# Tuning a minibinder against a DUF2384 domain-containing protein

A proline in a loop marks the binding site on the target, a DUF2384 domain-containing protein, beside helical surfaces rich in glutamine. The binder was a helical miniprotein of 90 residues. All structures and binding effects described here were computed rather than measured.

Target sequence: MSAVLDFQQFAQGLQAADRPLIAPERFAAAFHLRQQDLAELAHVHRATVSAAPANVKLQQFMRDTLRVLSAAMEINPDQAQAMYWYKNTPIPEFQHRTGEQLVSAGKTEAVISYLLSIASGSTG

Starting binder: SDLKRGLLEVFEEFLAELAEEGKTMNPAQFDKRALEVYELFLDNVDEVIDLRAGDGEDEAELERIQREVKAEAKRMYRAAKREHRRNKGQ

Co-folded model of the target and the binder:
């Protein structure tokens, strides 16, 4: 099964059962985050994660995370390894911050551009 | 359709939060933030439509829904910017 189909199935599992949006509790489980961790990364109050799933900052952070994971899989199509990289690997070009830290800091487009340049070979 | 209604209800919630945030913003700040919120919603629409198409739902119907939702969201987005300017210009 191709990495594209695996990612599509992963993303389907994050949709809320009764609303066309990303379910924060499903996202947190999939990315191994406590509710407080997700709130801190998305810059919302902890209560927002459960009480206001359509909160714009929360939805933006979750969407951006999925975009970065998708871009990372252009380089390494193993989703588990790409997720590990996203959460744990400091990127020297970004002051040794991880993808997760960069998305939380609002640097999503910079990370995606970096990943796509590596995938296309334009840097090297 | 129920998908169209559900998507637009999500956008209404996005715009309600945007309006609350906007109480402390000048028009230039608001326009920038409003564009970000609008683009987030358009991305959400595309993802939901792609997932439904991958599940085998009628692609022509999904494309129609996508067009209609985006057209209405554009009107709602423009209305939100007008309302903010009206409130600040009093």
């Amino acid at each position: 099964m191709s990495a594209v189909l695996d990612f599509q199935q992963f993303a389907q599992g994050l949709q809320a059962a009764d609303r066309p949006l990303i379910a924060p509790e499903r996202f947190a489980a999939a990315f191994h985050l406590r509710q407080q961790d997700l709130a801190e990364l998305a810059h919302v109050h902890r209560a927002t994660v459960s009480a206001a799933p359509a909160n714009v900052k929360l939805q933006q952070f979750m969407r951006d995370t999925l975009r970065v994971l998708s871009a990372a899989m252009e380089i390494n199509p193993d989703q588990a390894q790409a997720m590990y990289w996203y959460k744990n690997t400091p990127i020297p070009e970004f002051q040794h911050r991880t993808g997760e830290q960069l998305v939380s800091a609002g640097k999503t487009e910079a990370v995606i551009s970096y990943l796509l340049s590596i995938a296309s070979g334009s840097t090297g | 359709s129920d998908l169209k209604r559900g998507l637009l209800e999500v956008f209404e919630e996005f715009l309600a939060e945007l309006a609350e945030e906007g109480k402390t913003m000048n028009p230039a700040q608001f326009d920038k933030r409003a564009l970000e919120v609008y683009e987030l919603f358009l991305d959400n629409v595309d993802e939901v439509i792609d997932l439904r198409a991958g599940d085998g739902e009628d692609e022509a119907e999904l494309e129609r829904i996508q067009r209609e939702v985006k057209a209405e969201a554009k009107r709602m987005y423009r209305a939100a910017k007008r309302e903010h300017r009206r409130n600040k210009g009093q």

Each step was compared with the reference, the best design up to that point. Substitutions always refer to the binder.

## 1. Leu7Phe

The model suggested that Leu7Phe left affinity much higher than before, and the variant became the reference. In helix 1, both side chains rested against target Pro20, but an aromatic face probably suited the proline ring better. Binder Leu3 also gained contact with that proline, and binder Leu51 with target Ala11.

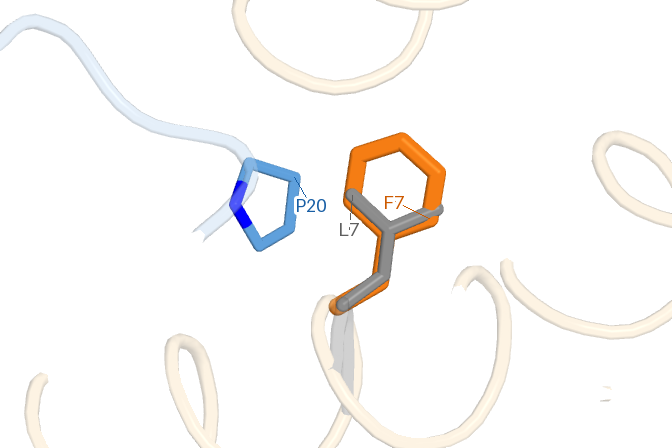
Leu7Phe beside target Pro20, with the old side chain gray, the new one orange and target residues blue. Here and below, any dashes link polar atoms that lie close in one sampled model; the description keeps to bonds found in a majority of the models.

## 2. Val48Leu

With Val48Leu applied, predicted binding was reduced, so valine stayed. The longer helix 2 side chain reached target Gln15 as well as Pro20, but binder Asn44 lost its hydrogen bond to the Pro20 backbone. The extra bulk may have nudged the loop away from this polar partner.

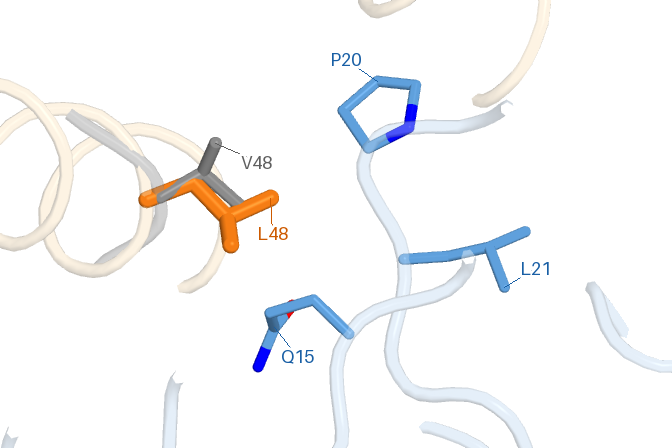
Val48Leu with target Gln15, Pro20 and Leu21.

## 3. Glu13Asp

According to the model, Glu13Asp left the interface about as strong as before, and it was not adopted. The shorter acid in helix 1 preserved the salt bridge to target Arg19 and the contact with Ala54, suggesting that charge mattered more than reach. Binder Leu40 lost contact with target Arg63 at no evident cost.

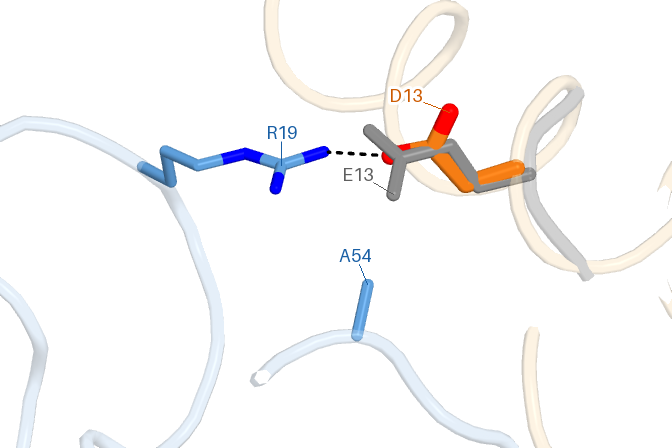
Glu13Asp with target Arg19 and Ala54.

## 4. Glu17His

Modelling suggested that Glu17His lowered affinity, so the reference stood. From helix 1, glutamate had hydrogen-bonded to target Asn55 and the Val56 backbone. Histidine touched both residues but made neither bond, which probably explained the decline. Binder Leu3, Leu40 and Leu51 also lost contacts.

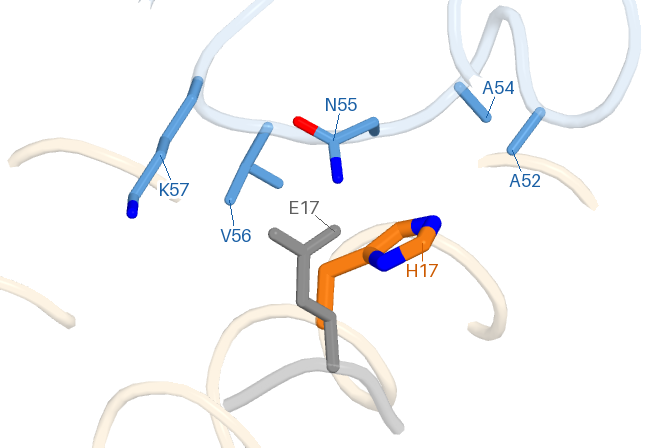
Glu17His with target Ala54, Asn55, Val56 and Lys57.

## 5. Val10Asp

With Val10Asp in place, binding was predicted to fall sharply, and the variant was dropped. Valine in helix 1 had lain against target Pro20. The variant could not be placed reliably on the target, so its contacts were unknown, but burying a charge beside a nonpolar ring would plausibly be costly.

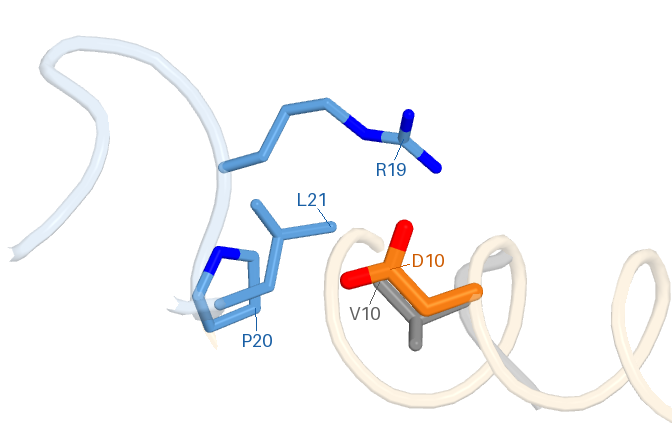
Val10Asp laid onto the earlier design's pose, with target Arg19, Pro20 and Leu21.

## 6. Asn44Asp

The model indicated that Asn44Asp greatly weakened the interface, so asparagine remained. This helix 2 residue had hydrogen-bonded to target Arg63 and the Pro20 backbone. No trustworthy arrangement emerged for the variant. An acid might seem a natural partner for arginine, but aspartate cannot donate a hydrogen bond to a backbone carbonyl, a likely reason for the loss.

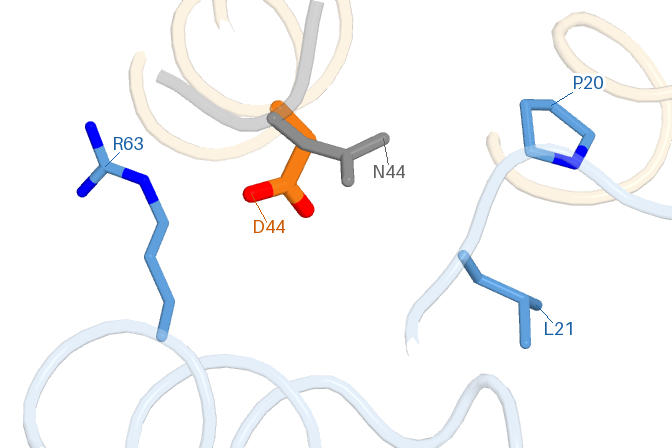
Asn44Asp with target Pro20, Leu21 and Arg63.

## 7. Leu51Trp

Leu51Trp left modelled affinity lower than before and was set aside. Leucine in helix 2 had nestled among target Gln8, Ala11, Gln12 and Gln15, with its backbone hydrogen-bonded to Gln12. Tryptophan lost that bond and the Gln8 contact, perhaps because its broad, rigid ring fitted the surface less well.

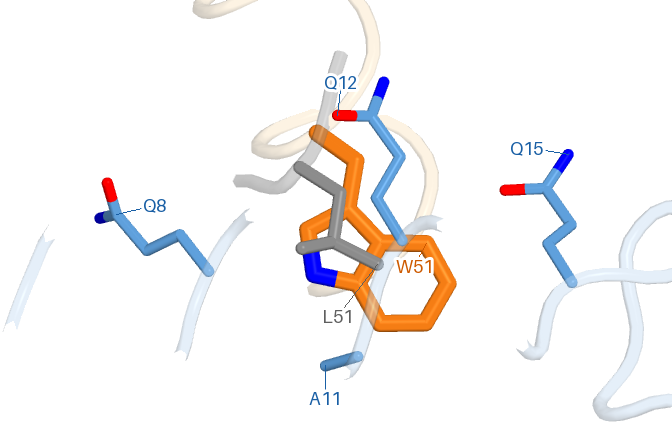
Leu51Trp with target Gln8, Ala11, Gln12 and Gln15.

## 8. Leu40Thr

With Leu40Thr applied, expected binding was reduced, and leucine was retained. It had stretched from helix 2 across target Val56, Gln59, Gln60 and Arg63, whereas threonine reached only Gln60. Even polar residues offer carbon chains for packing, and the shorter side chain apparently covered too little of them.

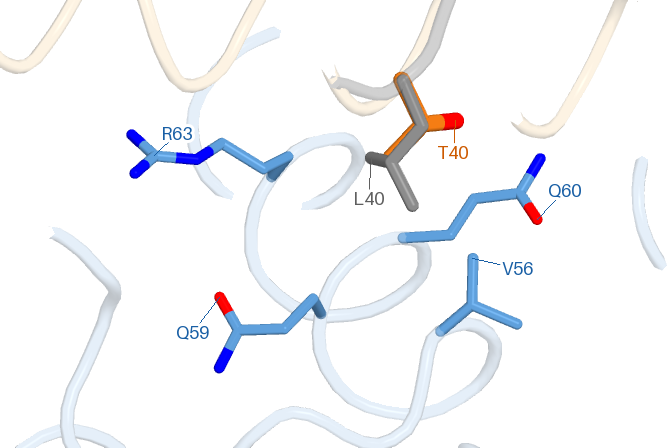
Leu40Thr with target Val56, Gln59, Gln60 and Arg63.

## 9. Asp55Ala

In the model, Asp55Ala strengthened the interface, and it was carried forward. Both side chains only grazed target Gln12, so the contacts did not explain the gain. Alanine's preference for helices may have steadied helix 2.

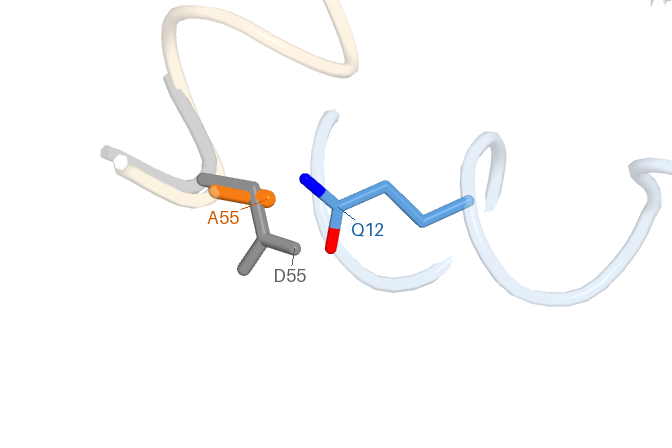
Asp55Ala near target Gln12.

## 10. Asp50Glu

The calculations suggested that Asp50Glu left affinity about where it was, and the reference stood. Either acid sat on helix 2 at the fringe of the interface, scarcely reaching target Gln8.

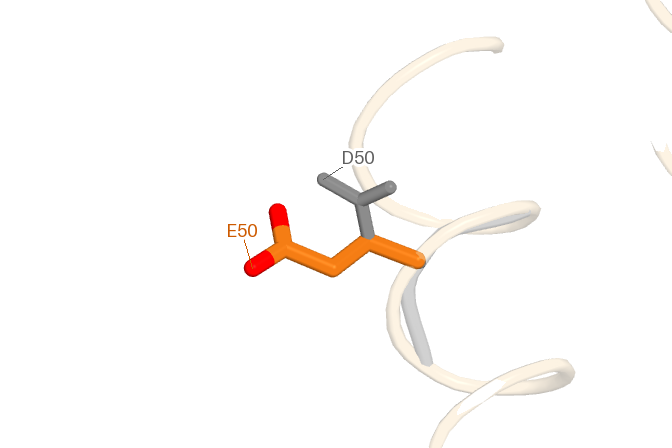
Asp50Glu, with no target residue close enough to be drawn.

## 11. Glu47Trp

With Glu47Trp applied, predicted binding was enhanced, giving a new reference. Glutamate in helix 2 had formed a salt bridge with target Arg63. Tryptophan still lay against that arginine and also reached target Ala11 and Leu66, while binder Asp43 took over the salt bridge. The design thus seemed to gain nonpolar contact without giving up charge pairing.

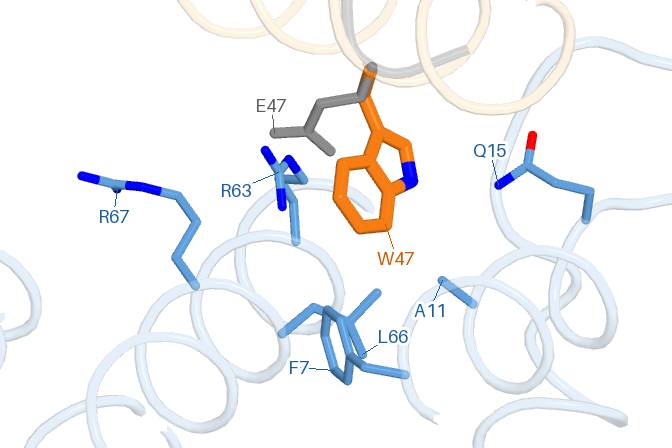
Glu47Trp with target residues including Ala11, Arg63 and Leu66.

## 12. Asp50Glu

Applied to the updated reference, Asp50Glu left the modelled interface about as strong as before and was not kept. Aspartate had only brushed target Gln8, while the variant formed a hydrogen bond with it through the binder's backbone. An added bond at an exposed edge may bring little, since water competes for the same groups.

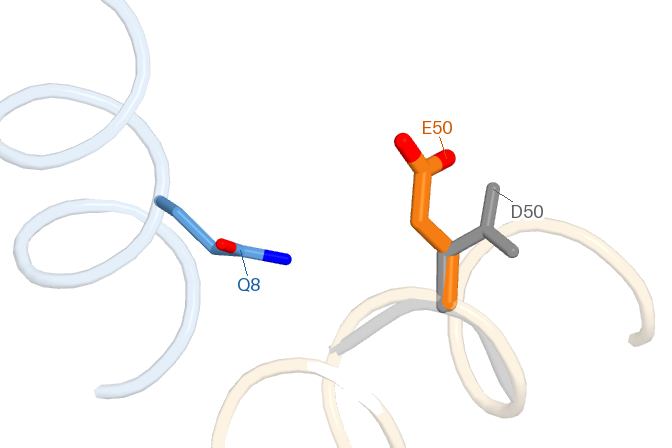
Asp50Glu beside target Gln8.

## 13. Glu17Gln/Trp47His/Glu59Val

The model suggested that Glu17Gln/Trp47His/Glu59Val left affinity much lower, and the set was discarded. Binder Gln17 kept the hydrogen bond to the target's Val56 backbone but exchanged the one to Asn55 for one to the Ala54 backbone. Binder His47 hydrogen-bonded to target Arg63 but no longer reached Ala11 or Leu66. Binder position 59, in helix 3, had no lasting target contact in either form.

Among other shifts, binder Asp43 lost its salt bridge and Leu51 its backbone hydrogen bond, although Asn44 gained a bond to target Arg63. The decline could not be assigned to any single substitution.

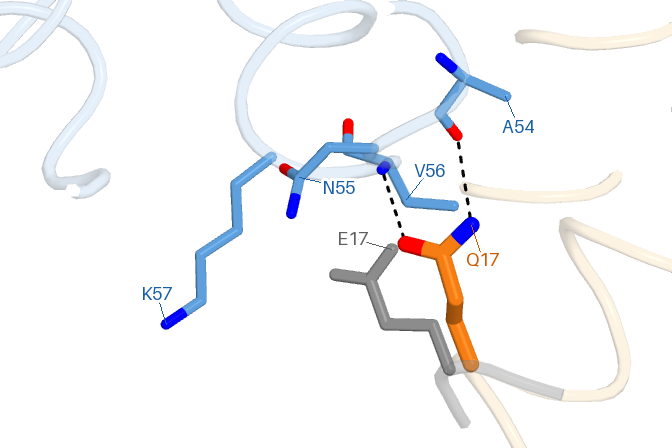
Glu17Gln with target Ala54, Asn55, Val56 and Lys57.

## 14. Phe7Tyr

With Phe7Tyr in place, computed binding was greatly reduced, so phenylalanine stayed. Tyrosine still met target Pro20, but the surrounding interface shifted: binder Val10 and Phe14 gained contact with target Leu21, while binder Leu3 and Asp43 lost packing contacts and Leu51 lost its hydrogen bond. The added hydroxyl may have been hard to accommodate beside the loop, though the contacts did not clearly account for so large an effect.

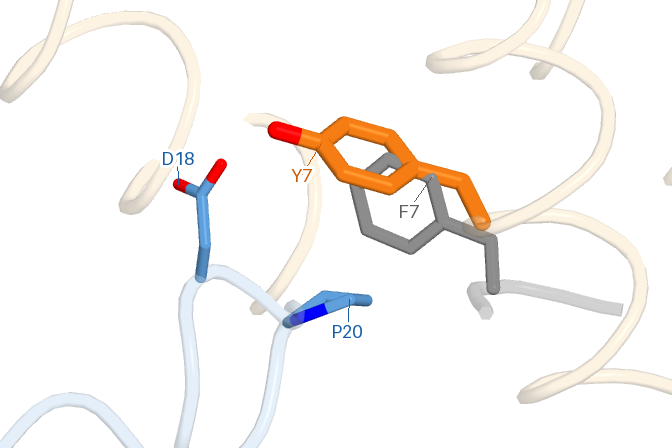
Phe7Tyr with target Asp18 and Pro20.

## 15. Glu17Asp

The model indicated that Glu17Asp left the strength of the interface roughly intact, and the reference was unchanged. Unlike histidine, aspartate preserved the hydrogen bonds to target Asn55 and the Val56 backbone. This supported the idea that accepting those bonds mattered more than side-chain length.

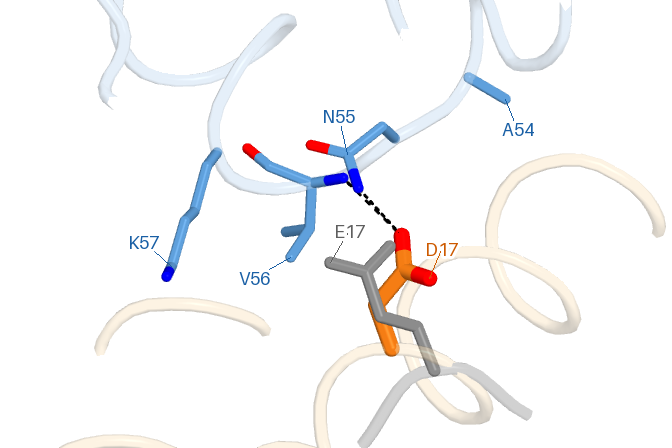
Glu17Asp with target Ala54, Asn55, Val56 and Lys57.

## 16. Leu40Trp/Val48Phe/Gly54His

Leu40Trp/Val48Phe/Gly54His left predicted affinity lower than before and was not carried forward. Each substitution added bulk to helix 2. Trp40 traded target Val56 for Arg63, Phe48 reached target Gln15 and Leu21 in addition to Pro20, and His54 settled against target Gln8, which glycine had only skimmed.

Meanwhile, binder Val10, Phe14 and Val37 lost contact with target Pro20, Gln59 and Val56, respectively. Together, the larger residues may have propped other parts of the interface apart.

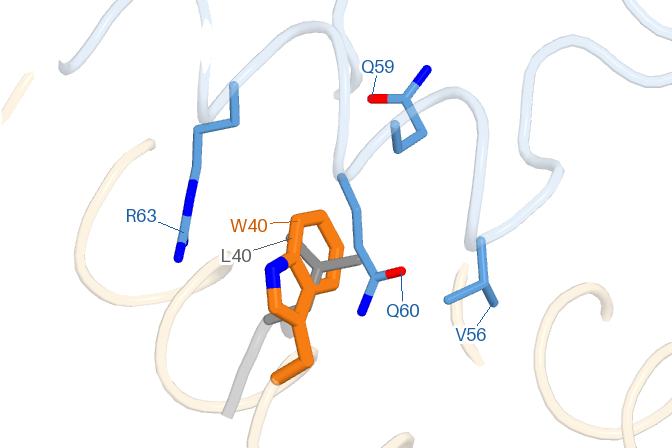
Leu40Trp with target Val56, Gln59, Gln60 and Arg63.

## 17. Val10Leu/Pro27Glu/Trp47His

With Val10Leu/Pro27Glu/Trp47His applied, binding was predicted to improve, and this variant became the reference. Binder Leu10 met target Leu21 where valine had met Pro20. Binder His47 stayed against target Arg63 but gave up Ala11 and Leu66, and binder Glu13 and Phe14 drew away from target Ala54. Position 27 in the binder's helix 2 made no consistent target contact before or after.

A better fit at the loop or the removal of a helical proline might have helped, but neither was tested alone. Trp47His had now appeared in both a decline and a gain, leaving its own effect unresolved.

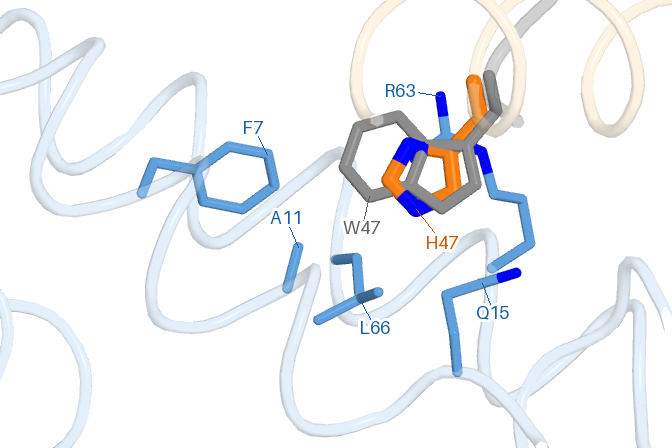
Trp47His with target residues including Ala11, Arg63 and Leu66.

## 18. Gly6Gln/Glu12Asp/Glu17Gln

According to the model, Gly6Gln/Glu12Asp/Glu17Gln left interface strength about the same, so these helix 1 substitutions were not adopted. Where glycine had hardly reached target Pro20, Gln6 lay against it and hydrogen-bonded to the target's Asp18 backbone. Binder position 12 still had no stable partner on the target, and Gln17 again swapped its bond to target Asn55 for one to the Ala54 backbone. Binder Leu10 also gained contact with target Pro20, and His47 a hydrogen bond to target Arg63, while Asp43 lost its packing there. The effects may have been small or may have cancelled.

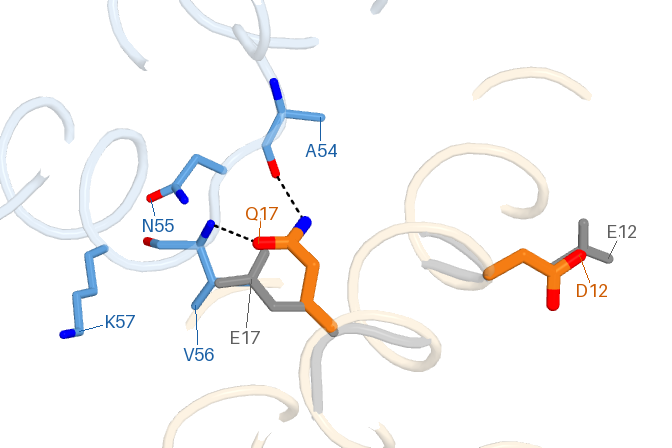
Glu17Gln and Glu12Asp, with target Ala54, Asn55, Val56 and Lys57.

## What this target wants from a binder

The best design came from step 17 and was predicted to bind far better than the start. It carried Leu7Phe/Val10Leu/Pro27Glu/Glu47His/Asp55Ala.

Final binder: SDLKRGFLELFEEFLAELAEEGKTMNEAQFDKRALEVYELFLDNVDHVIDLRAGAGEDEAELERIQREVKAEAKRMYRAAKREHRRNKGQ

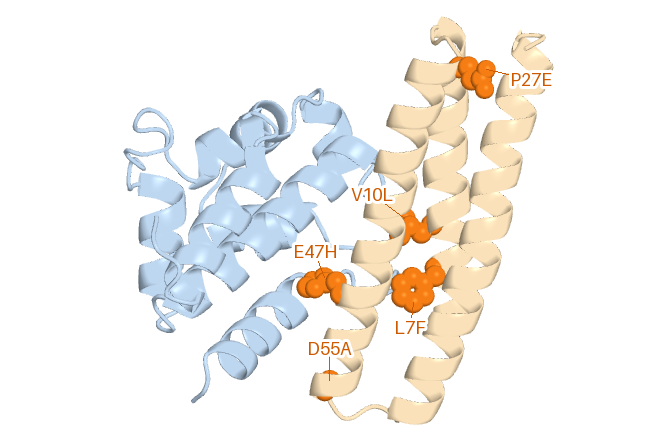
The final complex, with the target pale blue, the binder pale orange and side chains that differ from the start as orange spheres.

The predictions favored nonpolar side chains around target Pro20 and Leu21: phenylalanine at binder position 7, leucine or valine at 10, and valine at 48. They also favored binder Asn44, able to donate a hydrogen bond to that loop's backbone. Against the target's helices, leucine was preferred at binder positions 40 and 51, with binder Phe14 and Val37 helping to cover target Val56.

At the polar sites, either acid served at binder position 13, facing target Arg19, and at 17, facing target Asn55 and the Val56 backbone. Target Arg63 was partnered in the best designs by binder Asp43 and a ring at position 47, though only tryptophan was tested there on its own. Alanine was favored over aspartate at binder position 55.

The predictions argued most strongly against aspartate at binder positions 10 and 44 and tyrosine at 7. They also disfavored histidine at 17, threonine at 40, and extra bulk at 48 or 51. Added contacts alone did not ensure better predicted binding, particularly when they came at the expense of existing hydrogen bonds or packing.